User: This antibody Fv covers a histidine kinase surface made of helical segments and adjoining loops. What does it touch?

Target: MKISDVLRSKGGGVVTIKPDETVSGLLSLLAEHRIGACVVSIDGSTVDGIVSERDVVRHLHTSGTGILEAPVSQIMTSDVTTGSADDDIAALAGTMTEQRVRHVPIVDGEGRLTAIVSIGDVVKHRLSELQSEADQLRDYITH

Starting Fv: VH: QVQLVQSGAEVKKPGASVKVSCKAFGYTFTTYAIHWVRQAPGQGLEWVGWIIPLFGITNYAQKFQGRVTMTRDTSISTAYMELSRLRSDDTAVYYCARRPDGSPALAIWGQGTMVTVSS VL: DIQMTQSPSSVSASVGDRVTIACRASESVKIYVNWYQQRPGKAPQLLIYAASSLASGVPSRFSGSGSGTDFTLTINSLQPEDFATYYCQQTWGFYPTFGGGTKLEIK

Structure prediction before any mutation:
């Protein structure tokens, strides 16, 4: 199963936030969309960083509440692991596990942001894939 | 549309306290921090602090720690700044302000409240 | 606190002139410098945010540049309404701080 198959079932665009937005503005956006992470993009196409609820919690702990009116760029991860729509879902799951990341932005051949895939997306579709293989094997054996 | 309207001018004696109000219109009050900035006559702008109305979380400039208290009443979309133990060099116009979407800059300002501290 | 040093403290210029105002931060603030215009008796108005982005409704004769510690505001072809005081502000740190201001006066 390719990541392009996962993206077809998800539908819709990708939620991004500008690096200049405040951390409190980020929290509102994450809550509104019911997501745990967001791609940071100056124009909606670049991948300038990624920022998560975990990043906010960590920085609140280390720096206090003053970060809430600071720009998102201050707490984001700039060195972002990206994927391709042509990648295999099992390979992406491996990358997420190895690098301990829960979200991977998907980029095209020119590095432009097209989507974001969560570990939940990967797990859901991988479980469906394995169930389908198990059902096919059961049918083959019984016939 | 988006507007901040402040309380009227105050004249106080040294040692007193003053409480300035800032009422918000045209947006969801809890969404944005309210910043307070003051300006003494003929002087520059000085940041006092901010409050995030949703939680009542505050951040004060070090100069004002222990003398300023920022509060809000979300039921009437109003932020407050109280400055205690006033002295003559607290004479200033006090502004409330908030950011636009997408920037920590201060795009929306109240009209200012003159606070005069004199004997 | 991050100190913002603004220069000059005042400048005299004529309508049509080009004026440049400088602001220096005591440590890097990346691009997070804003510029405000304040006319006498009025609240400040945002001109520039994120060093170079024009705020809504601001004439294109205003421009900003810089990153790190050194920033400039440039006004091309001064108009009568541009005679005001200008302030820089950093919003990178947890305690936003303003420069001391630059008064732009008619020559």
């Amino acid at each position: 199963m390719k990541i392009s198959d996962v993206l077809r079932s998800k539908g819709g665009g990708v939620v991004t936030i500008k690096p200049d937005e405040t951390v409190s503005g980020l929290l509102s956006l994450l809550a509104e969309h019911r997501i745990g992470a967001c791609v940071v993009s100056i124009d909606g196409s670049t991948v300038d960083g990624i920022v998560s609820e975990r990043d906010v919690v960590r920085h609140l702990h280390t720096s206090g509440t003053g970060i809430l009116e600071a720009p998102v760029s201050q707490i984001m991860t700039s060195d972002v692991t990206t994927g391709s729509a042509d990648d295999d879902i099992a390979a992406l799951a491996g990358t997420m596990t190895e690098q301990r990341v829960r979200h991977v932005p998907i980029v095209d051949g020119e590095g432009r942001l097209t989507a974001i895939v969560s570990i939940g997306d990967v797990v859901k579709h991988r479980l469906s894939e394995l169930q389908s293989e198990a059902d096919q094997l059961r049918d083959y054996i019984t016939h | 549309q988006v507007q901040l309207v402040q309380s009227g001018a105050e004249v106080k004696k040294p040692g007193a306290s003053v409480k300035v109000s800032c009422k918000a219109f045209g947006y969801t009050f809890t969404t944005y921090a309210i910043h307070w900035v003051r300006q003494a006559p003929g002087q520059g702008l000085e940041w006092v602090g901010w409050i995030i109305p949703l939680f009542g979380i505050t951040n004060y400039a070090q100069k004002f720690q222990g003398r300023v208290t920022m509060t809000r009443d979300t039921s009437i979309s109003t932020a407050y700044m109280e400055l205690s133990r006033l002295r003559s060099d607290d004479t200033a116009v006090y502004y409330c302000a908030r950011r636009p979407d997408g920037s920590p800059a201060l795009a929306i300002w109240g009209q200012g409240t003159m606070v005069t501290v004199s004997s | 606190d991050i100190q913002m040093t603004q220069s000059p403290s005042s400048v005299s210029a004529s309508v049509g002139d080009r004026v440049t105002i400088a602001c220096r931060a005591s440590e890097s603030v990346k691009i997070y410098v804003n510029w405000y215009q304040q006319r006498p008796g009025k609240a400040p108005q945002l001109l520039i945010y994120a060093a170079s982005s024009l705020a809504s409704g601001v004439p294109s004769r205003f421009s900003g540049s810089g990153s790190g510690t050194d920033f400039t505001l440039t006004i091309n072809s001064l108009q009568p309404e541009d005679f005001a005081t200008y302030y820089c502000q950093q919003t990178w740190g947890f305690y936003p701080t303003f420069g001391g201001g630059t008064k732009l006066e008619i020559k």

Advisor: The heavy chain (HC) meets target loop residues Glu21 and Thr22 and a helical patch around Leu68 and Glu69. The light chain (LC) reaches target Asp20, Pro71, Ser73, Gln74 and the region around Gly66. Each chain is numbered sequentially, and residues without HC or LC belong to the target. All structures and binding changes here are computed, with no measurement to confirm them.

User: Indicate whether HC Ile52Lys + LC Pro96Lys raises, lowers, or preserves binding. HC Ile52 rests against Leu68, while LC Pro96 has no steady contact.

Advisor: It lowers predicted binding sharply, and no reliable pose emerges. A charge may suit hydrophobic Leu68 poorly, but either change could be responsible.

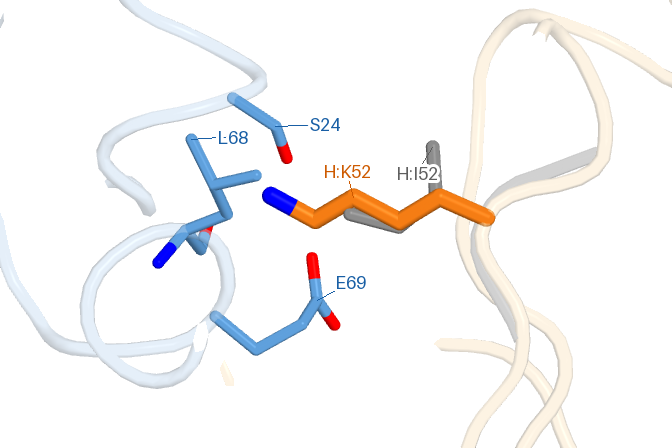
HC Ile52Lys overlaid on the parent pose near Ser24, Leu68 and Glu69, with the old side chain gray, the new orange and the target blue. In every panel, a dashed line is a polar contact in that particular model; the text goes by what most predictions agree on, which may be fewer bonds.

User: Would HC Ile57Tyr + LC Tyr32Phe bind differently from the parent sequence? HC Ile57 touches Thr65 and Leu68. LC Tyr32 touches Pro71 and hydrogen-bonds to Asp20 and Ser73.

Advisor: Yes, far more weakly in the prediction, with no dependable pose. Removing the bonding hydroxyl or crowding the helix could explain it.

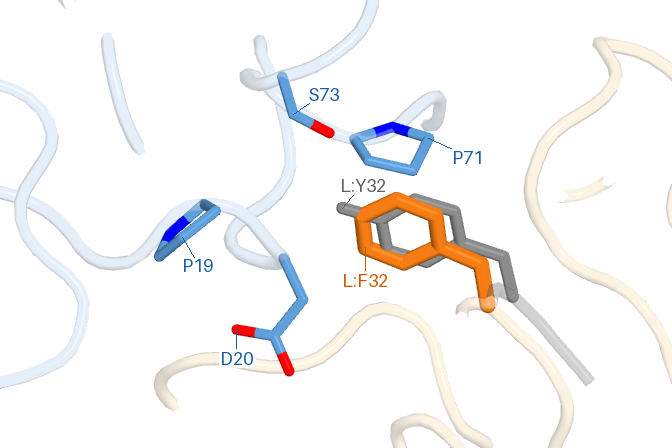
LC Tyr32Phe near Asp20, Pro71 and Ser73.

User: Rate HC Pro104Ala + LC Ile31Tyr as positive, negative, or null for affinity. Both old residues graze Asp20, and HC Pro104 also brushes Thr22 and Glu69.

Advisor: Positive, by prediction, so this mutant becomes the parent sequence. The alanine keeps those faint contacts and the tyrosine makes no steady one, leaving the gain unexplained.

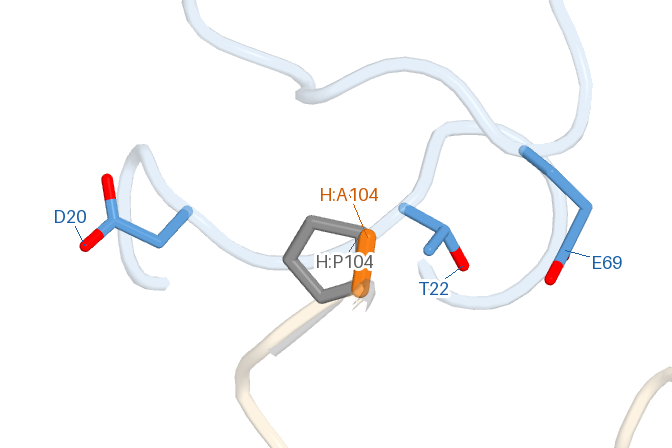
HC Pro104Ala near Asp20, Thr22 and Glu69.

User: Does HC Asp101Asn + LC Trp92Asn raise, lower, or preserve binding? HC Asp101 grazes Glu21. LC Trp92 covers Pro71 and Gln74, its backbone hydrogen-bonding to the latter.

Advisor: It greatly lowers modelled binding, leaving the pose uncertain. Losing the broad aromatic surface may contribute.

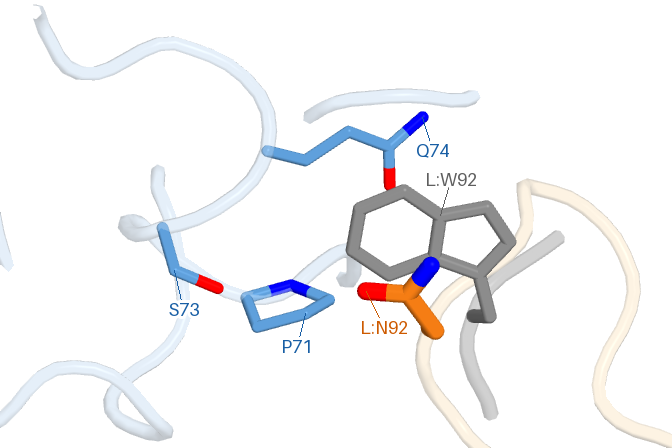
LC Trp92Asn near Pro71, Ser73 and Gln74.

User: Would HC Ile34Ala + LC Trp92Phe bind differently? It replaces the same tryptophan and an isoleucine without steady target contact.

Advisor: Yes, weaker binding is predicted. LC Phe92 keeps the Gln74 contacts but misses Pro71. The smaller ring may cover too little, or HC Ala34, still off the interface, may loosen the antibody's core.

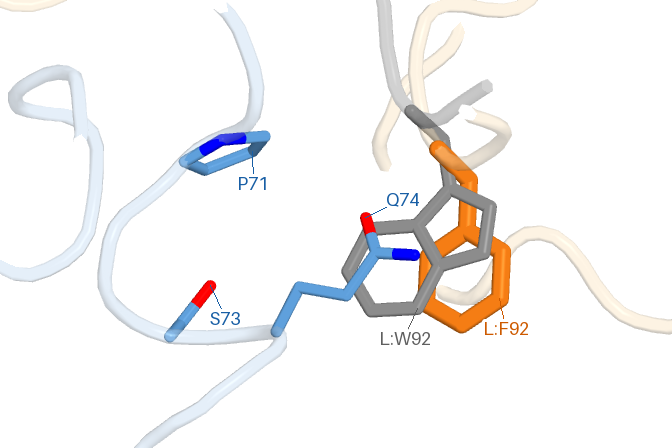
LC Trp92Phe near Pro71, Ser73 and Gln74.

User: Rate HC Thr31Asp + LC Phe94Asn for affinity. HC Thr31 has no steady contact, while LC Phe94 lies against Ser63, Gly66, Ile67 and Ala70.

Advisor: Negative, as computed. LC Asn94 reaches only Gly66 and Ile67, and HC Asp31 finds no partner, though LC Tyr32 settles against Ser73. Reduced packing or extra negative charge facing an acidic site may be the cost.

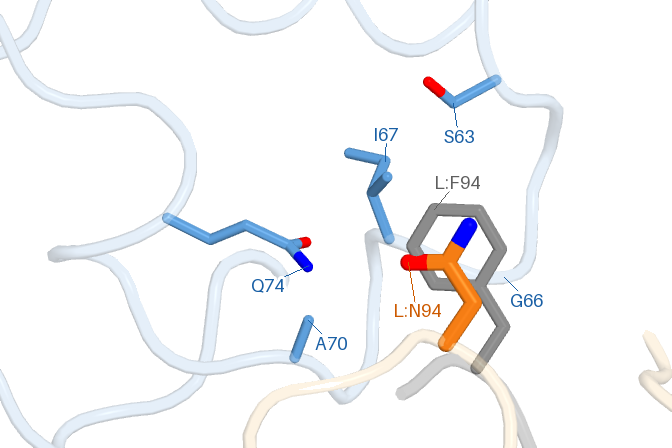
LC Phe94Asn near Ser63, Gly66, Ile67 and Ala70.

User: Indicate how HC Asp101Ser + HC Ala104Pro affects binding. The aspartate brushes Glu21, and the alanine brushes Asp20, Thr22 and Glu69.

Advisor: It roughly preserves predicted binding, and the parent sequence stays. HC Ser101 still grazes Glu21, while HC Pro104 leans on Asp20. Neither side chain appears decisive in this background.

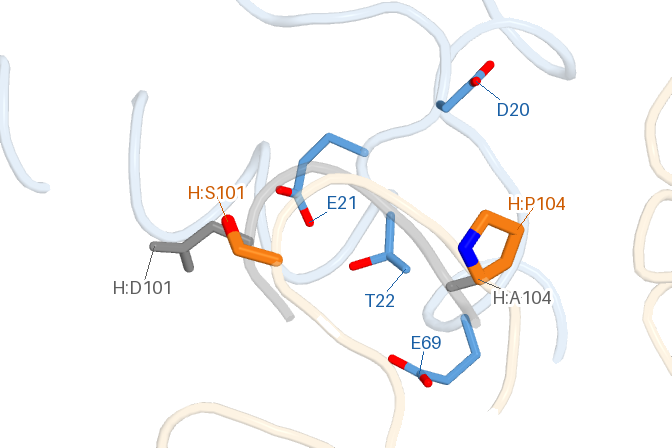
HC Asp101Ser + HC Ala104Pro near Asp20, Glu21 and Thr22.

User: Would LC Thr91Leu + LC Phe94Gln bind differently? LC Thr91 grazes Pro71, and LC Phe94 covers the patch around Gly66.

Advisor: Yes, more strongly in the model, and both changes carry forward. The LC Leu91 backbone hydrogen-bonds to Gln74, while LC Gln94 has no steady contact. HC Ser103 and the HC Ala104 backbone take over bonding Asp20 from LC Tyr32, and LC Trp92 leaves Pro71. The gain may come from this wider rearrangement.

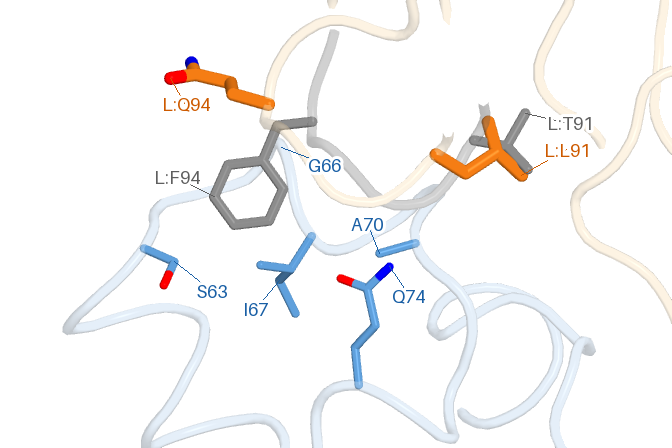
LC Thr91Leu + LC Phe94Gln near Ser63, Gly66 and Gln74.

User: Rate LC Tyr31Phe + LC Tyr32Gly. Both tyrosines now hydrogen-bond to Ser73, and LC Tyr32 also presses against Pro71, Ser73 and Gln74.

Advisor: Strongly negative for predicted affinity, with no trustworthy pose. Losing two hydroxyls and a ring probably strips away the hold around Ser73.

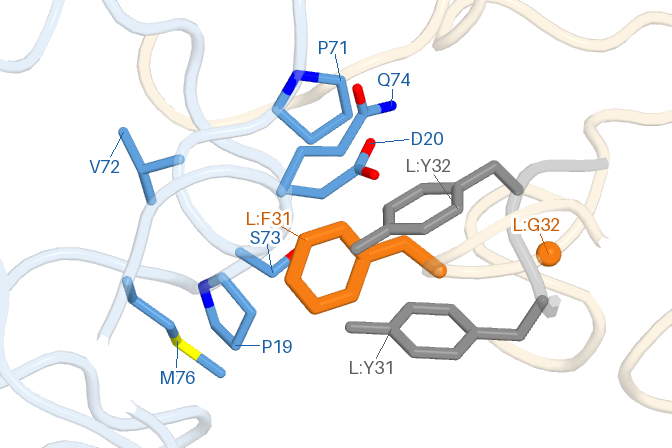
LC Tyr31Phe + LC Tyr32Gly overlaid on the parent pose near Pro71, Ser73 and Gln74.

User: Does LC Trp92Tyr + LC Pro96Arg raise, lower, or preserve binding? LC Trp92 now rests on Gln74 alone, and LC Pro96 still lacks a partner.

Advisor: It raises predicted binding greatly, giving a new parent sequence. LC Tyr92 only skims Gln74, but LC Arg96 hydrogen-bonds to the Glu69 backbone, and HC Gly102 gains a backbone-to-backbone bond with Glu21. Arginine's long reach and hydrogen-bond donors plausibly help, though its effect is not isolated.

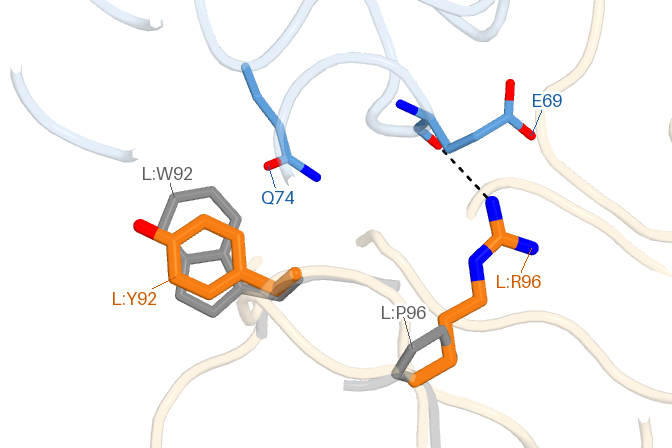
LC Trp92Tyr + LC Pro96Arg near Glu69 and Gln74.

User: Would LC Tyr32Val + LC Arg96Lys bind differently? The tyrosine contacts Pro71, Ser73 and Gln74, and the arginine bonds to the Glu69 backbone.

Advisor: Yes, much weaker binding is expected. LC Val32 keeps only Pro71, LC Lys96 merely brushes the Glu69 region, and LC Leu91 loses its contacts. Positive charge alone seems unable to maintain arginine's bond, and valine cannot supply tyrosine's.

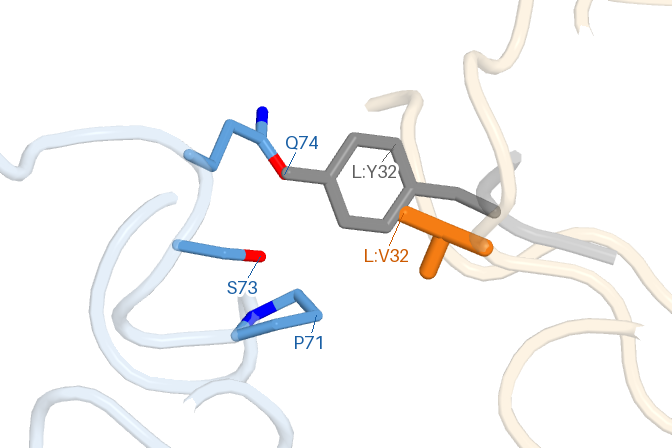
LC Tyr32Val near Pro71, Ser73 and Gln74.

User: Rate HC Arg99Tyr + LC Tyr31Arg. HC Arg99 forms a salt bridge with Glu21 and hydrogen-bonds to Thr22, while LC Tyr31 bonds to Ser73.

Advisor: Strongly negative for computed affinity, and the pose is unresolved. Losing the charge pair with Glu21 is a plausible cause, though the LC change may also hurt.

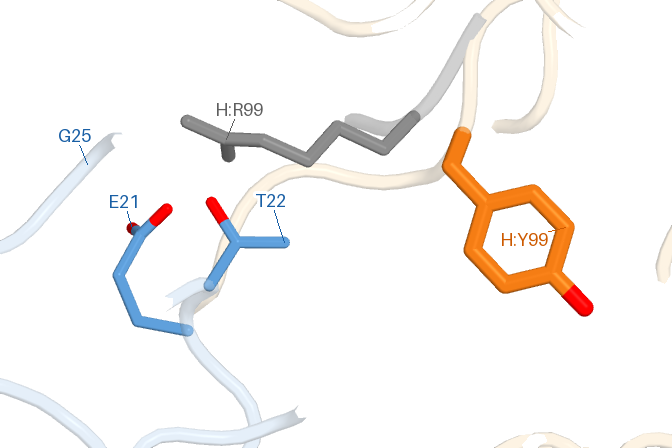
HC Arg99Tyr overlaid on the parent pose near Glu21, Thr22 and Gly25.

User: Indicate how HC Ala104Pro + LC Arg96Pro affects binding. HC Ala104 now touches Pro71 and bonds through its backbone to Asp20, while LC Arg96 holds Glu69.

Advisor: It lowers predicted binding steeply. HC Pro104 only rests against Asp20, HC Ser103 loses that residue, and LC Pro96 has no steady contact. A new bond from HC Tyr32 to Glu21 does not compensate. Proline lacks a backbone NH, which may matter now that HC 104 bonds to Asp20, but the lost arginine could also explain the drop.

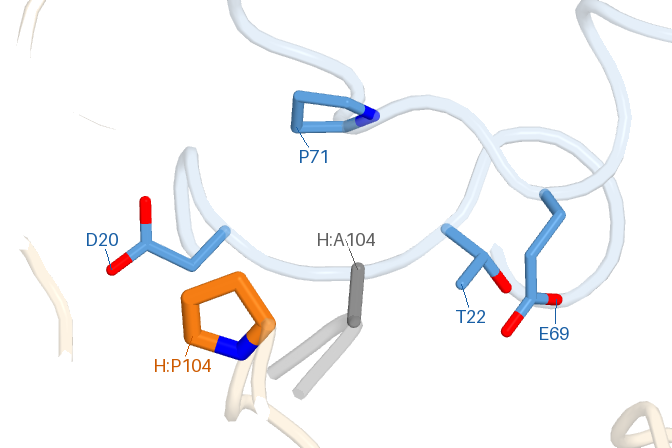
HC Ala104Pro near Asp20, Thr22, Glu69 and Pro71.

User: Would HC Arg99Asn + LC Leu91Phe bind differently? The arginine holds Glu21 and Thr22, and the leucine contacts Pro71 and Gln74.

Advisor: Yes, far more weakly, as modelled. HC Asn99 bonds to Glu69 instead, and LC Phe91 keeps Pro71 but loses the Gln74 bond. A short, neutral amide probably cannot stand in for the salt bridge, though the ring may share the blame.

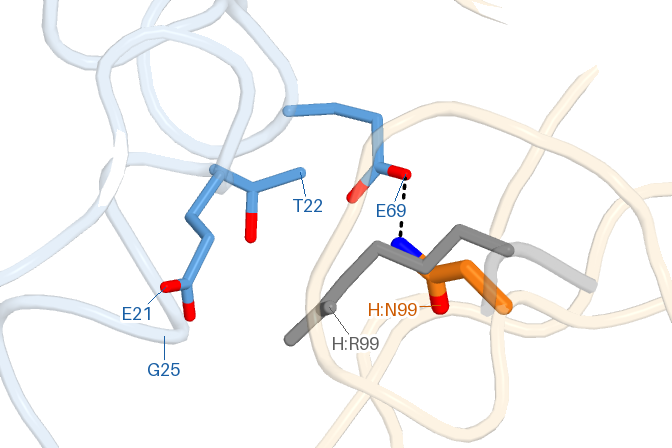
HC Arg99Asn near Glu21, Thr22 and Glu69.

User: Rate HC Ala105Ile + LC Tyr49Val. HC Ala105 grazes Asp20, and framework residue LC Tyr49 lies against it.

Advisor: Strongly negative, by prediction. HC Ile105 has no steady contact, LC Val49 hardly reaches Asp20, and HC Ser103 and HC Ala104 each lose a contact there. The altered bulk may displace the loop holding Asp20.

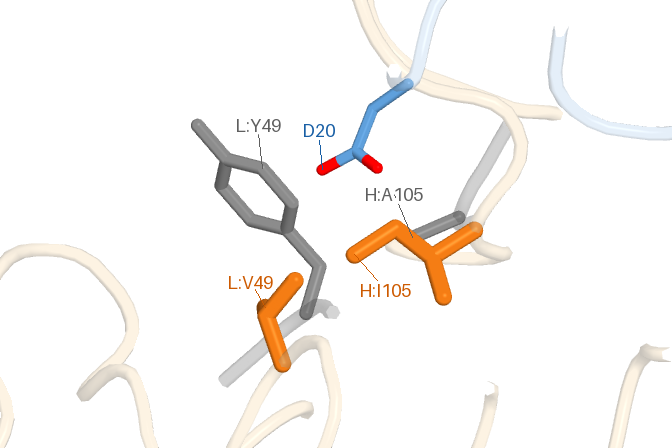
HC Ala105Ile + LC Tyr49Val near Asp20.

User: Does LC Gln94Phe + LC Arg96Pro raise, lower, or preserve binding? The old residues now hydrogen-bond to the backbones of Ser63 and Glu69, respectively.

Advisor: It lowers computed binding greatly. LC Phe94 regains its packing around Gly66, but both hydrogen bonds vanish, as does the backbone pairing of HC Gly102 with Glu21. Packing apparently cannot replace this polar network.

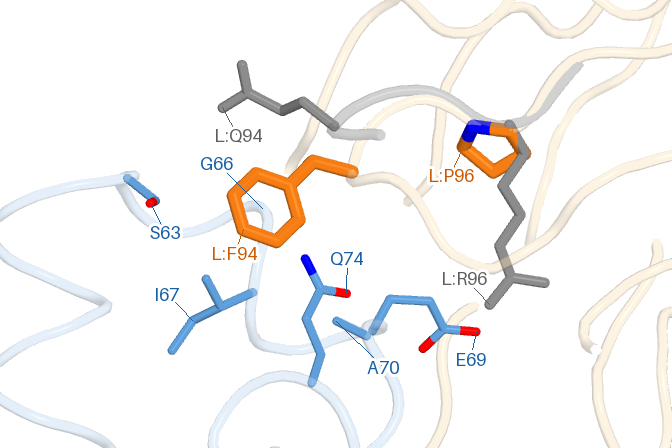
LC Gln94Phe + LC Arg96Pro near Ser63, Gly66 and Glu69.

User: Would HC Ile52Val + LC Gln94Met bind differently? The isoleucine touches Leu68, and the glutamine bonds to Ser63.

Advisor: Yes, far weaker binding is predicted. HC Val52 loses Leu68, and LC Met94 touches Gly66 without the Ser63 bond. Shorter reach and a missing hydrogen-bond donor may both contribute.

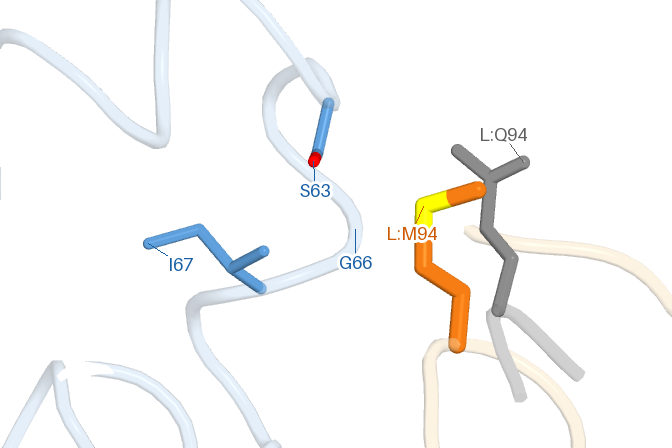
LC Gln94Met near Ser63, Gly66 and Ile67.

User: Which design is best overall, and what does this target want?

Advisor: The best carries HC Pro104Ala + LC Ile31Tyr + LC Thr91Leu + LC Trp92Tyr + LC Phe94Gln + LC Pro96Arg. Its predicted binding is far better than the start's, with a confidently modelled interface.

Final Fv: VH: QVQLVQSGAEVKKPGASVKVSCKAFGYTFTTYAIHWVRQAPGQGLEWVGWIIPLFGITNYAQKFQGRVTMTRDTSISTAYMELSRLRSDDTAVYYCARRPDGSAALAIWGQGTMVTVSS VL: DIQMTQSPSSVSASVGDRVTIACRASESVKYYVNWYQQRPGKAPQLLIYAASSLASGVPSRFSGSGSGTDFTLTINSLQPEDFATYYCQQLYGQYRTFGGGTKLEIK

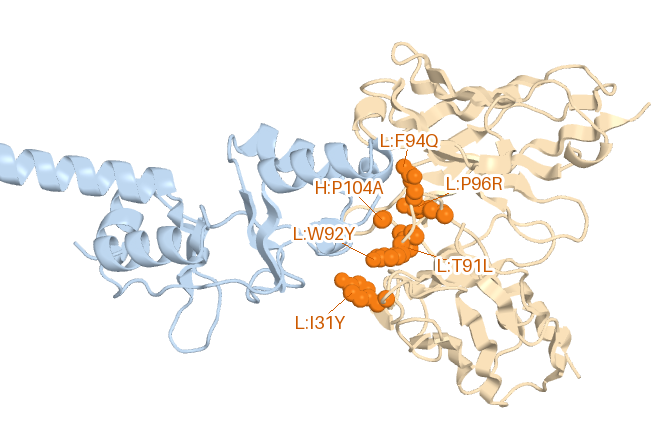
The final complex, with the target pale blue, the binder pale orange and changed side chains as orange spheres.

At the acidic loop, the predictions favor arginine at HC 99 for Glu21, with small HC Ser103 and HC Ala104 and aromatic LC Tyr49 around Asp20. Tyrosines at LC 31 and LC 32 bond to Ser73, while LC Leu91 meets Pro71 and Gln74. Along the helices, they favor long hydrogen-bond donors, LC Gln94 and LC Arg96, for the target backbone, and hydrophobic isoleucines at HC 52 and HC 57 against Leu68. HC His35 and HC Trp50 engage Glu69 but are never varied.

Because the changes come in pairs, each individual preference is an inference. On that basis, the predictions favor avoiding replacement of either arginine, shrinkage of the contacting tyrosines, and added charge beside Leu68.